The starting design is a helical minibinder of 92 residues, set against a bacterial acyl carrier protein.

Target sequence: MTTTLEGLRAILVKDYQLDPDAVTLDAPLEGLGIDSLGVAELMFTVEDQFRIRLSPDAVPLTTVGDVVRHIDELTAMQHGGDAQIGVVMMESSCVR

Starting binder sequence: SRRAEREYAREVLSFLLNIIVKPPESEMRDFLRLFGRRLKKVLGISEEKVEELLERLERILERYYRNGRLPEESIEEILDEFDEVWDEILNQ

In silico complex, binder last:
Amino acid sequence: MTTTLEGLRAILVKDYQLDPDAVTLDAPLEGLGIDSLGVAELMFTVEDQFRIRLSPDAVPLTTVGDVVRHIDELTAMQHGGDAQIGVVMMESSCVR
Amino acid sequence: SRRAEREYAREVLSFLLNIIVKPPESEMRDFLRLFGRRLKKVLGISEEKVEELLERLERILERYYRNGRLPEESIEEILDEFDEVWDEILNQ
Repeated sequence: MTTTLEGLRAILVKDYQLDPDAVTLDAPLEGLGIDSLGVAELMFTVEDQFRIRLSPDAVPLTTVGDVVRHIDELTAMQHGGDAQIGVVMMESSCVR
Repeated sequence: SRRAEREYAREVLSFLLNIIVKPPESEMRDFLRLFGRRLKKVLGISEEKVEELLERLERILERYYRNGRLPEESIEEILDEFDEVWDEILNQ
């Protein structure tokens, strides 16, 4: 599903000033110049924009694709039958 | 709810320590600052209380570092100690 990737790419372009053509599913986050602090900050933005709660599952977040898959899994678990709500429409303000 | 706030804070800390990477001791304070900023943004905790929480958490982490690294087996104990510190600072 490309909607999650498109949302993540928009974050990376806007907040990390990355070339959108460099944001591919196999791109390592380190290869994009994103260190551990940057990954942590990215995942907080993901939590806000996609309206999910991150989980400390044991899967490393090494590539853009890893992040996309993690977002999709959490969205399915936390929003179940509401997958059509569209994560792009979620706002970070007024989180409970 | 206050319990939900503590649970969120614990989950964020667990995520940072288990998923991102256990910070080497030289990066510990940068990770703590990021953690504190997240707590303030999401939970509305005052700067003063967050600074106190981070100072206590820093002392917890310092006791567990071995050769500049946090042992994997320490993470659960660190999180449990964090919960106690949370209650001491934020349940007053």

The binder meets the target with its first two helices. On helix 1, Val12 and Leu16 rest on target Phe44, Phe15 lies against target Met43, Leu54 and Leu61, and Tyr8 hydrogen-bonds to target Glu47. On helix 2, Asp30, Phe31 and Leu34 cover the target helix from Ser36 to Phe44, while Arg37, Arg38 and Lys41 form salt bridges with target Glu41, Glu47 and Asp48.

All structures and effects here are computed, not measured, and come from comparing predicted interfaces. Mutations are always in the binder, and each candidate is built on and compared with the current lead.

## Candidate 1: positions 11 and 89

Mutating glutamate 11 to asparagine and isoleucine 89 to valine ranks higher than the start, and both are carried forward. Glu11 only grazes target Pro56, whereas Asn11 settles against it. A shorter, neutral side chain may suit this acidic target, although Val89, away from the interface, could also contribute.

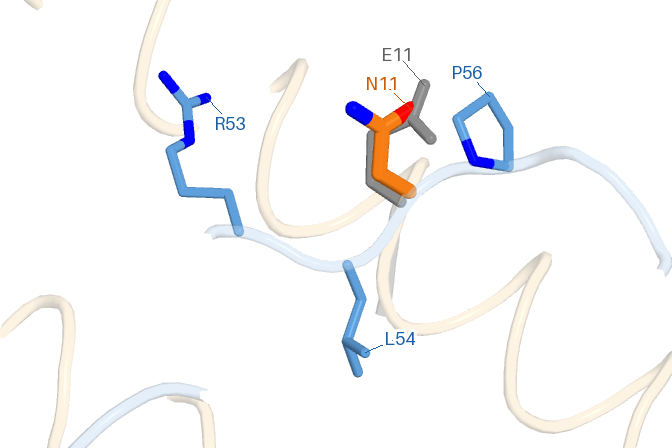
Glutamate 11 to asparagine beside target Arg53, Leu54 and Pro56, with the old side chain gray, the new one orange and target residues blue. Each close-up shows one of several predicted models, with close polar atoms joined by dashes; the text counts only contacts that most of the models share.

## Candidate 2: positions 34 and 38

Changing leucine 34 to methionine and arginine 38 to glutamine is expected to reduce affinity. Met34 trades target Glu41 for Leu37 and Ala40 while staying on Phe44. Gln38 hydrogen-bonds to target Glu47 but gives up arginine's salt bridges to Glu47 and Asp48 and its bond to the Phe44 backbone. The lost charge is a plausible cause.

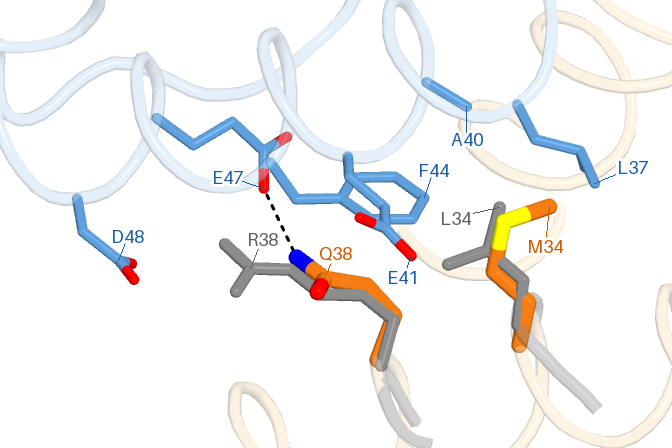
Leucine 34 to methionine and arginine 38 to glutamine, with target Leu37, Ala40, Glu41, Phe44, Glu47 and Asp48.

## Candidate 3: positions 14, 29 and 77

With serine 14 to lysine, arginine 29 to leucine and glutamate 77 to alanine, the design ranks higher and becomes the current lead. Lys14 stays on target Pro56 without serine's backbone hydrogen bond, and the other two make no lasting target contact. The binder repositions, bringing Phe15 onto target Phe44 and Phe31 onto Ser36 and Leu37. This added packing may explain the gain, but no single mutation can be credited.

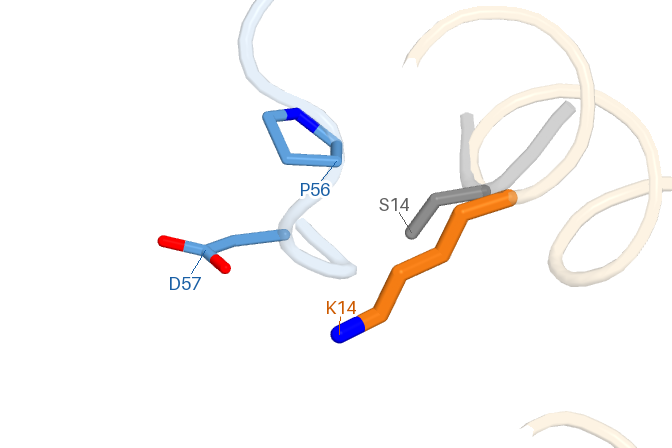
Serine 14 to lysine near target Pro56 and Asp57.

## Candidate 4: positions 14, 38 and 43

Lysine 14 to alanine, arginine 38 to lysine and leucine 43 to proline together rank far lower. Ala14 still touches target Pro56. Lys38 keeps the salt bridge to target Glu47 but loses Asp48 and the Phe44 backbone, which arginine's broader tip can reach. Pro43 may also distort helix 2. As the binder moves, Phe15 leaves target Phe44.

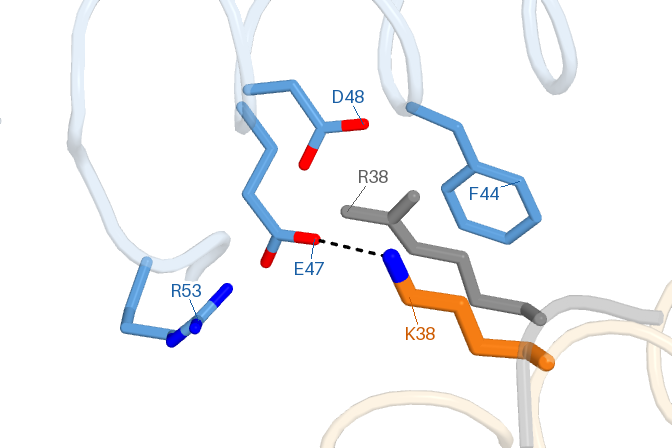
Arginine 38 to lysine among target Phe44, Glu47, Asp48 and Arg53.

## Candidate 5: positions 30 and 38

Predicted affinity falls sharply with aspartate 30 to glutamate and arginine 38 to aspartate. Glu30 preserves the contact with target Leu37. Asp38, however, replaces the salt bridges with a negative charge close to target Glu47, and repulsion probably contributes to the drop. Binder Phe15 and Phe31 slip off target Phe44 and Ser36, respectively.

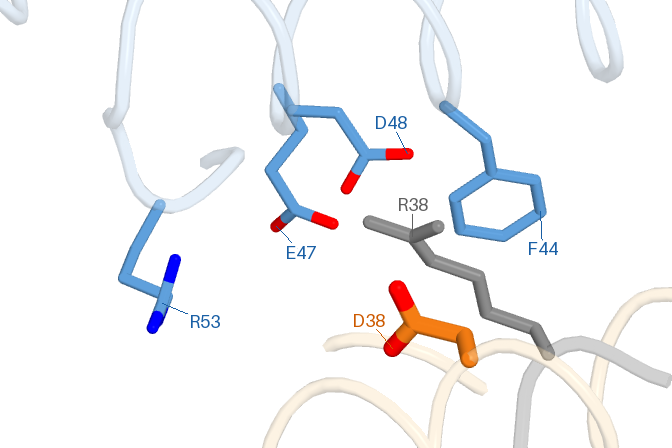
Arginine 38 to aspartate among target Phe44, Glu47, Asp48 and Arg53.

## Candidate 6: positions 5, 15 and 41

The combination of glutamate 5 to serine, phenylalanine 15 to tyrosine and lysine 41 to glycine ranks lower. Position 5 has little contact to lose. Tyr15 holds target Met43 and Leu54 but loses Phe44 and Leu61, perhaps because its hydroxyl fits this nonpolar patch poorly. Gly41 removes the salt bridge to target Asp48, so either loss could matter.

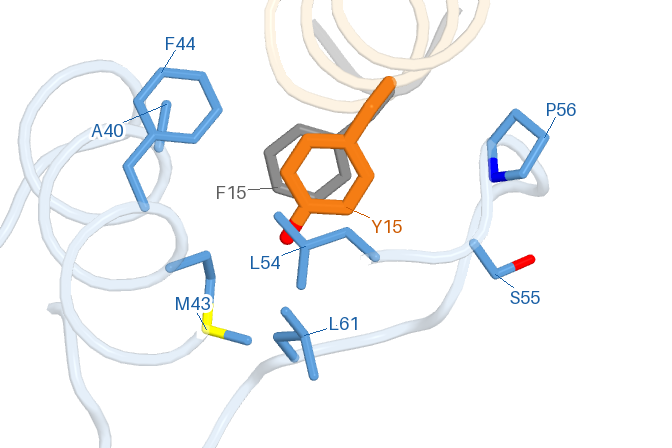
Phenylalanine 15 to tyrosine, with target Ala40, Met43, Phe44, Leu54, Ser55, Pro56 and Leu61.

## Candidate 7: positions 1 and 43

Serine 1 to histidine with leucine 43 to tyrosine is expected to reduce affinity greatly. Neither position steadily touches the target before or after, so direct contacts do not explain this. Binder Phe15 loses target Phe44 and Asn18 loses Ala58, hinting that Leu43 may support the interface from within the binder.

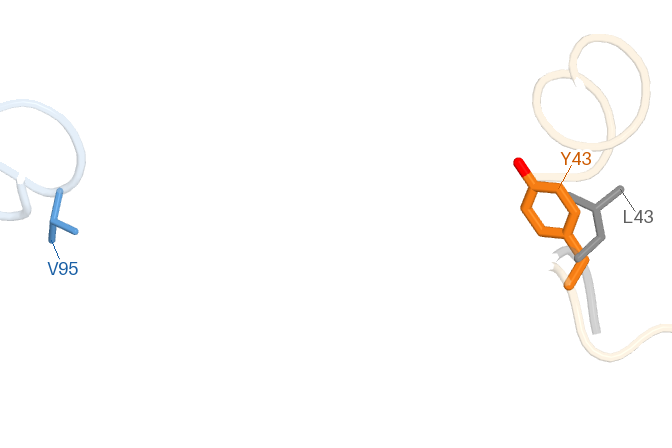
Leucine 43 to tyrosine, shown with target Val95.

## Candidate 8: positions 16 and 34

The design ranks much lower with leucine 16 to phenylalanine and leucine 34 to valine. Phe16 adds target Ala40 to its Phe44 contact, while the shorter Val34 loses both and retains only Glu41. The binder shifts and Phe15 comes off target Phe44. Extra bulk on one helix does not seem to make up for lost reach on the other.

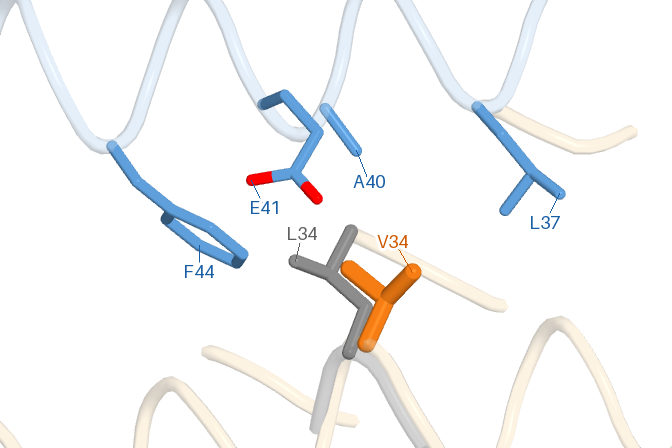
Leucine 34 to valine beside target Leu37, Ala40, Glu41 and Phe44.

## Candidate 9: positions 8, 16 and 41

A large drop in predicted affinity follows tyrosine 8 to aspartate, leucine 16 to valine and lysine 41 to glutamate. Asp8 loses tyrosine's hydrogen bond to target Glu47 and its packing on Arg53. Val16 hardly reaches target Phe44, and Glu41 faces target Asp48 with a like charge instead of a salt bridge. Each could plausibly hurt.

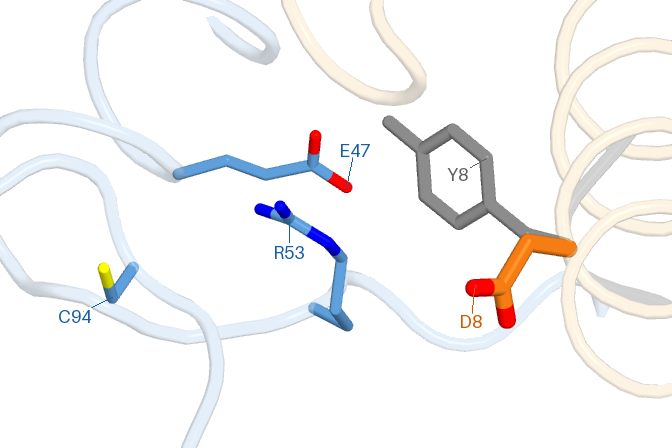
Tyrosine 8 to aspartate near target Glu47, Arg53 and Cys94.

## Candidate 10: positions 5, 8 and 42

Glutamate 5 to glutamine, tyrosine 8 to arginine and valine 42 to phenylalanine place the candidate far lower in rank. Gln5 is clear of the target. Despite its charge, Arg8 forms no steady contact with target Glu47, suggesting that tyrosine's shape matters. Phe42 gains packing on target Arg53, but the binder shifts, and Asp30 and Phe31 lose target Leu37 and Ser36, respectively.

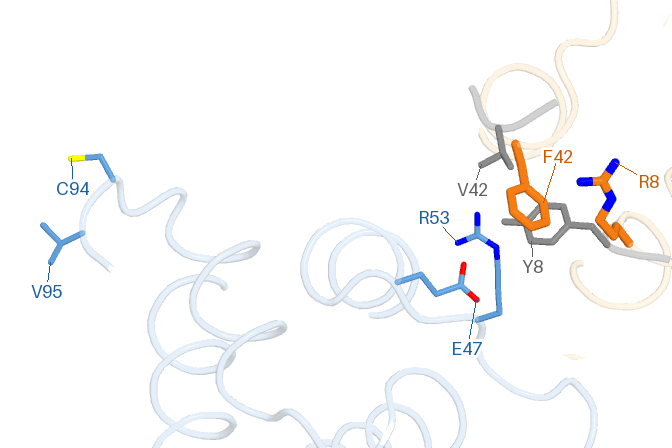
Tyrosine 8 to arginine and valine 42 to phenylalanine, with target Glu47, Arg53, Cys94 and Val95.

## Candidate 11: positions 12, 18 and 22

Mutating valine 12 to serine, asparagine 18 to histidine and lysine 22 to asparagine is expected to reduce affinity. Small, polar Ser12 only skims target Phe44. His18 loses asparagine's hydrogen bond to the target Pro56 backbone and its contact with Ala58, and position 22 gives up a faint touch on Ser36. New packing by binder Leu16, Ile19 and Ile20 apparently does not compensate.

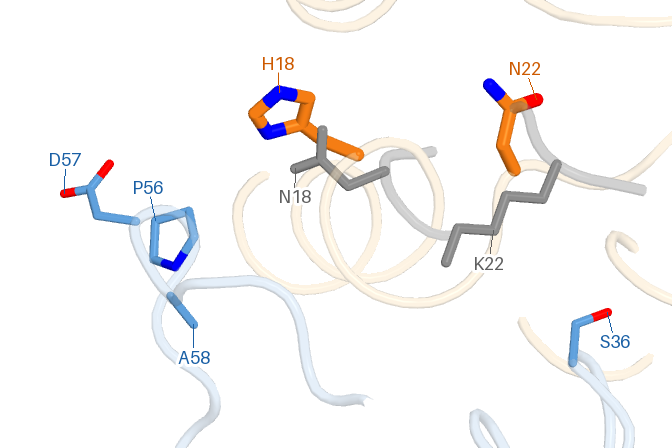
Asparagine 18 to histidine and lysine 22 to asparagine, with target Ser36, Pro56, Asp57 and Ala58.

## Candidate 12: positions 23, 47 and 67

Proline 23 to valine, glutamate 47 to arginine and asparagine 67 to glycine are expected to enhance affinity, and all three enter the current lead. Val23 brushes target Ser36 just as proline does, and binder Arg47 and Gly67 lie off the interface. The contacts leave the gain unexplained, though effects on the binder's loops or overall charge are possible.

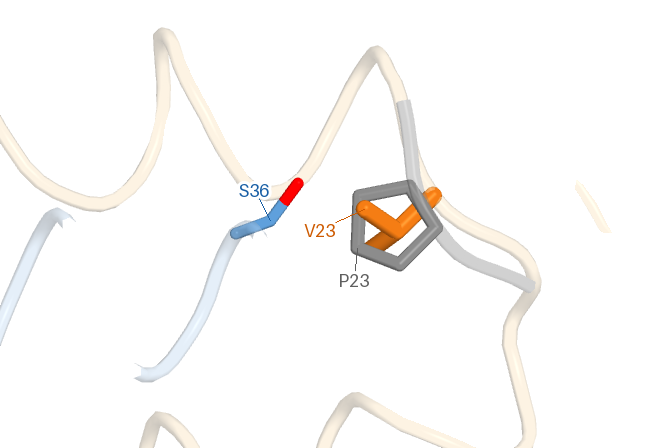
Proline 23 to valine near target Ser36.

## Candidate 13: positions 11, 16 and 38

The candidate with asparagine 11 to glycine, leucine 16 to methionine and arginine 38 to glycine ranks far lower. Met16 stays on target Phe44, but Gly11 keeps only a trace of contact around Pro56, and Gly38 loses the salt bridges and backbone hydrogen bond. Glycine also tends to loosen helices, which may help explain why Phe15 leaves target Ala40 and Phe44.

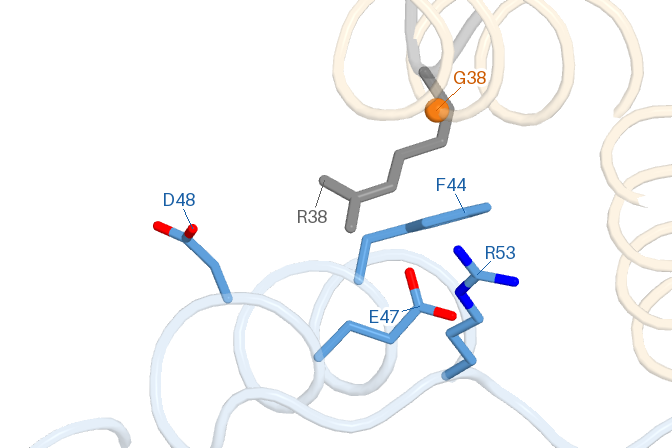
Arginine 38 to glycine among target Phe44, Glu47, Asp48 and Arg53.

## Candidate 14: positions 16, 18 and 42

Leucine 16 to proline, asparagine 18 to aspartate and valine 42 to phenylalanine are expected to reduce affinity substantially. Pro16 loses target Phe44 and likely strains helix 1. Asp18 lacks asparagine's donor group and no longer bonds to the target Pro56 backbone. Phe42 again meets target Arg53, while the shifted binder brings its Glu27 close to the like-charged target Asp35.

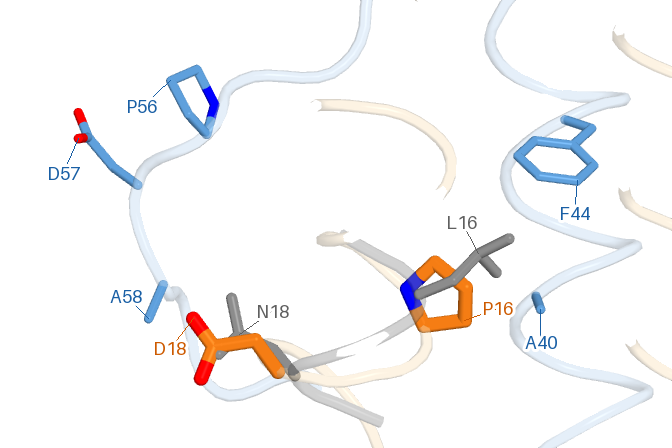
Asparagine 18 to aspartate and leucine 16 to proline, with target Ala40, Phe44, Pro56, Asp57 and Ala58.

## Candidate 15: positions 16, 38 and 43

Introducing leucine 16 to tyrosine, arginine 38 to tyrosine and leucine 43 to glutamate ranks much lower. Tyr16 spreads over target Ala40, Met43, Phe44 and Leu54, but binder Val12 and Lys14 lose their packing as the pose changes. Tyr38 lies on target Phe44 and Glu47 without salt bridges, and binder Glu43 stays off the target. Broader contact at one position need not improve the whole interface.

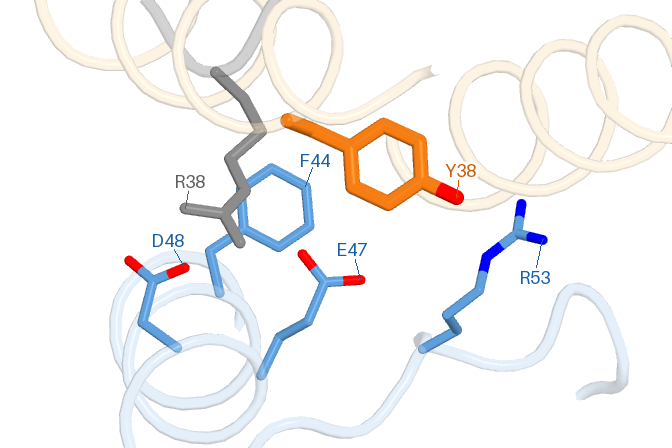
Arginine 38 to tyrosine among target Phe44, Glu47, Asp48 and Arg53.

## Candidate 16: positions 5 and 14

With glutamate 5 to tryptophan and lysine 14 to isoleucine, the rank is essentially unchanged, and the current lead stays. Trp5 makes no steady contact, and Ile14 rests on target Pro56 as lysine does, suggesting that charge is not essential there. Binder Asn11 gains target Ser55, while Asn18 loses Pro56 and Ala58.

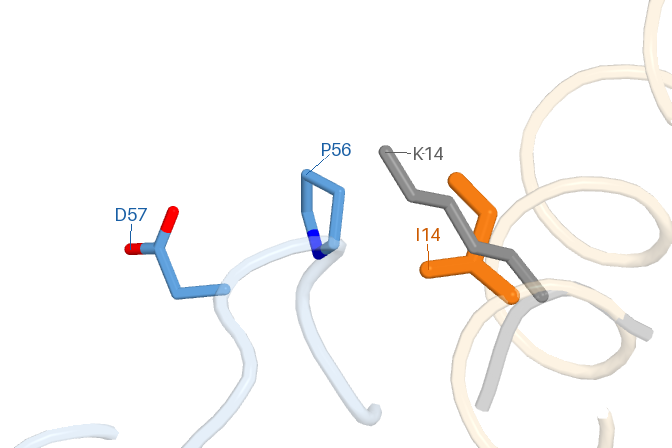
Lysine 14 to isoleucine near target Pro56 and Asp57.

## Candidate 17: positions 15, 37 and 45

Phenylalanine 15 to leucine, arginine 37 to leucine and isoleucine 45 to phenylalanine rank far lower. Leu15 retains target Met43 and Leu54 but loses Ala40, Phe44 and Leu61, seemingly a poorer fit than the ring. Binder Leu37 drops the salt bridge to target Glu41, and Phe45 stays off the target. A new salt bridge from Lys14 to target Asp57 does not rescue the candidate.

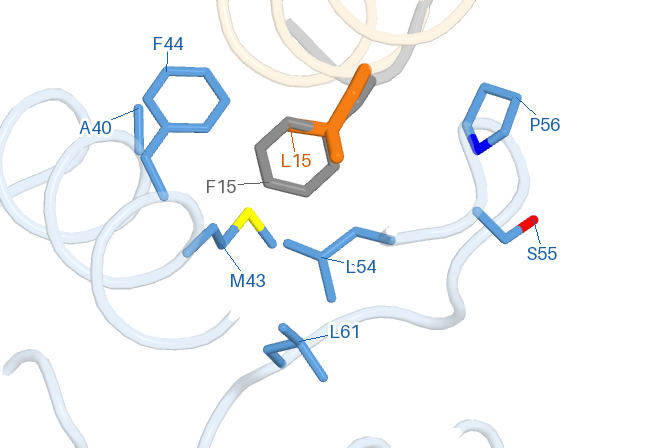
Phenylalanine 15 to leucine, with target Ala40, Met43, Phe44, Leu54, Ser55, Pro56 and Leu61.

## The final design

Candidate 12 is the best overall. It ranks far higher than the start, and its interface is predicted with confidence. It carries Asn11, Lys14, Val23, Leu29, Arg47, Gly67, Ala77 and Val89, of which only Asn11 and Lys14 steadily touch the target.

Final binder sequence: SRRAEREYARNVLKFLLNIIVKVPESEMLDFLRLFGRRLKKVLGISREKVEELLERLERILERYYRGGRLPEESIEAILDEFDEVWDEVLNQ

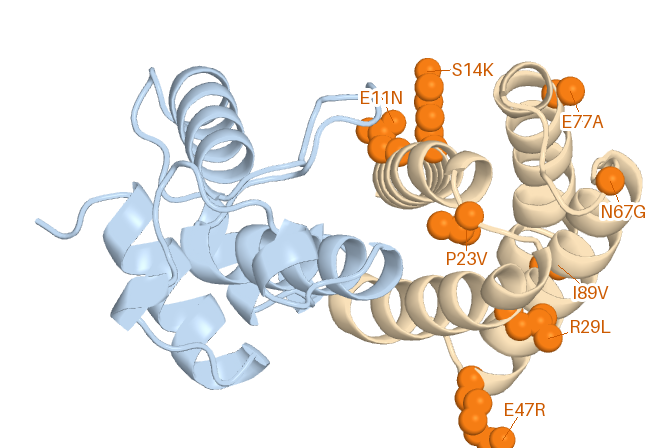
The final complex, with the target pale blue, the binder pale orange and side chains that differ from the start as orange spheres.

## What this target wants

Because every candidate combines mutations, the preferences at single positions are inferences. The predictions favor nonpolar side chains around target Phe44: valine at binder position 12, leucine at 16 and 34, and phenylalanine at 15, which also spans target Ala40, Met43, Leu54 and Leu61. Every candidate that changes one of these ranks lower.

Along the target's acidic edge, they favor positive charge: binder Arg37 for Glu41, Lys41 for Asp48, and Arg38 for both Glu47 and Asp48. No candidate replacing Arg38 matches the current lead, even with lysine. Binder Tyr8 adds a hydrogen bond to target Glu47. At the target's Pro56 loop, asparagines at binder positions 11 and 18 fit well, while position 14 accepts lysine or isoleucine.

The predictions argue against acidic residues facing target Glu47 and Asp48, proline or glycine within the contacting helices, and resizing the side chains around target Phe44. They also advise caution in replacing binder Val42 or Leu43, even though these have little or no contact with the target.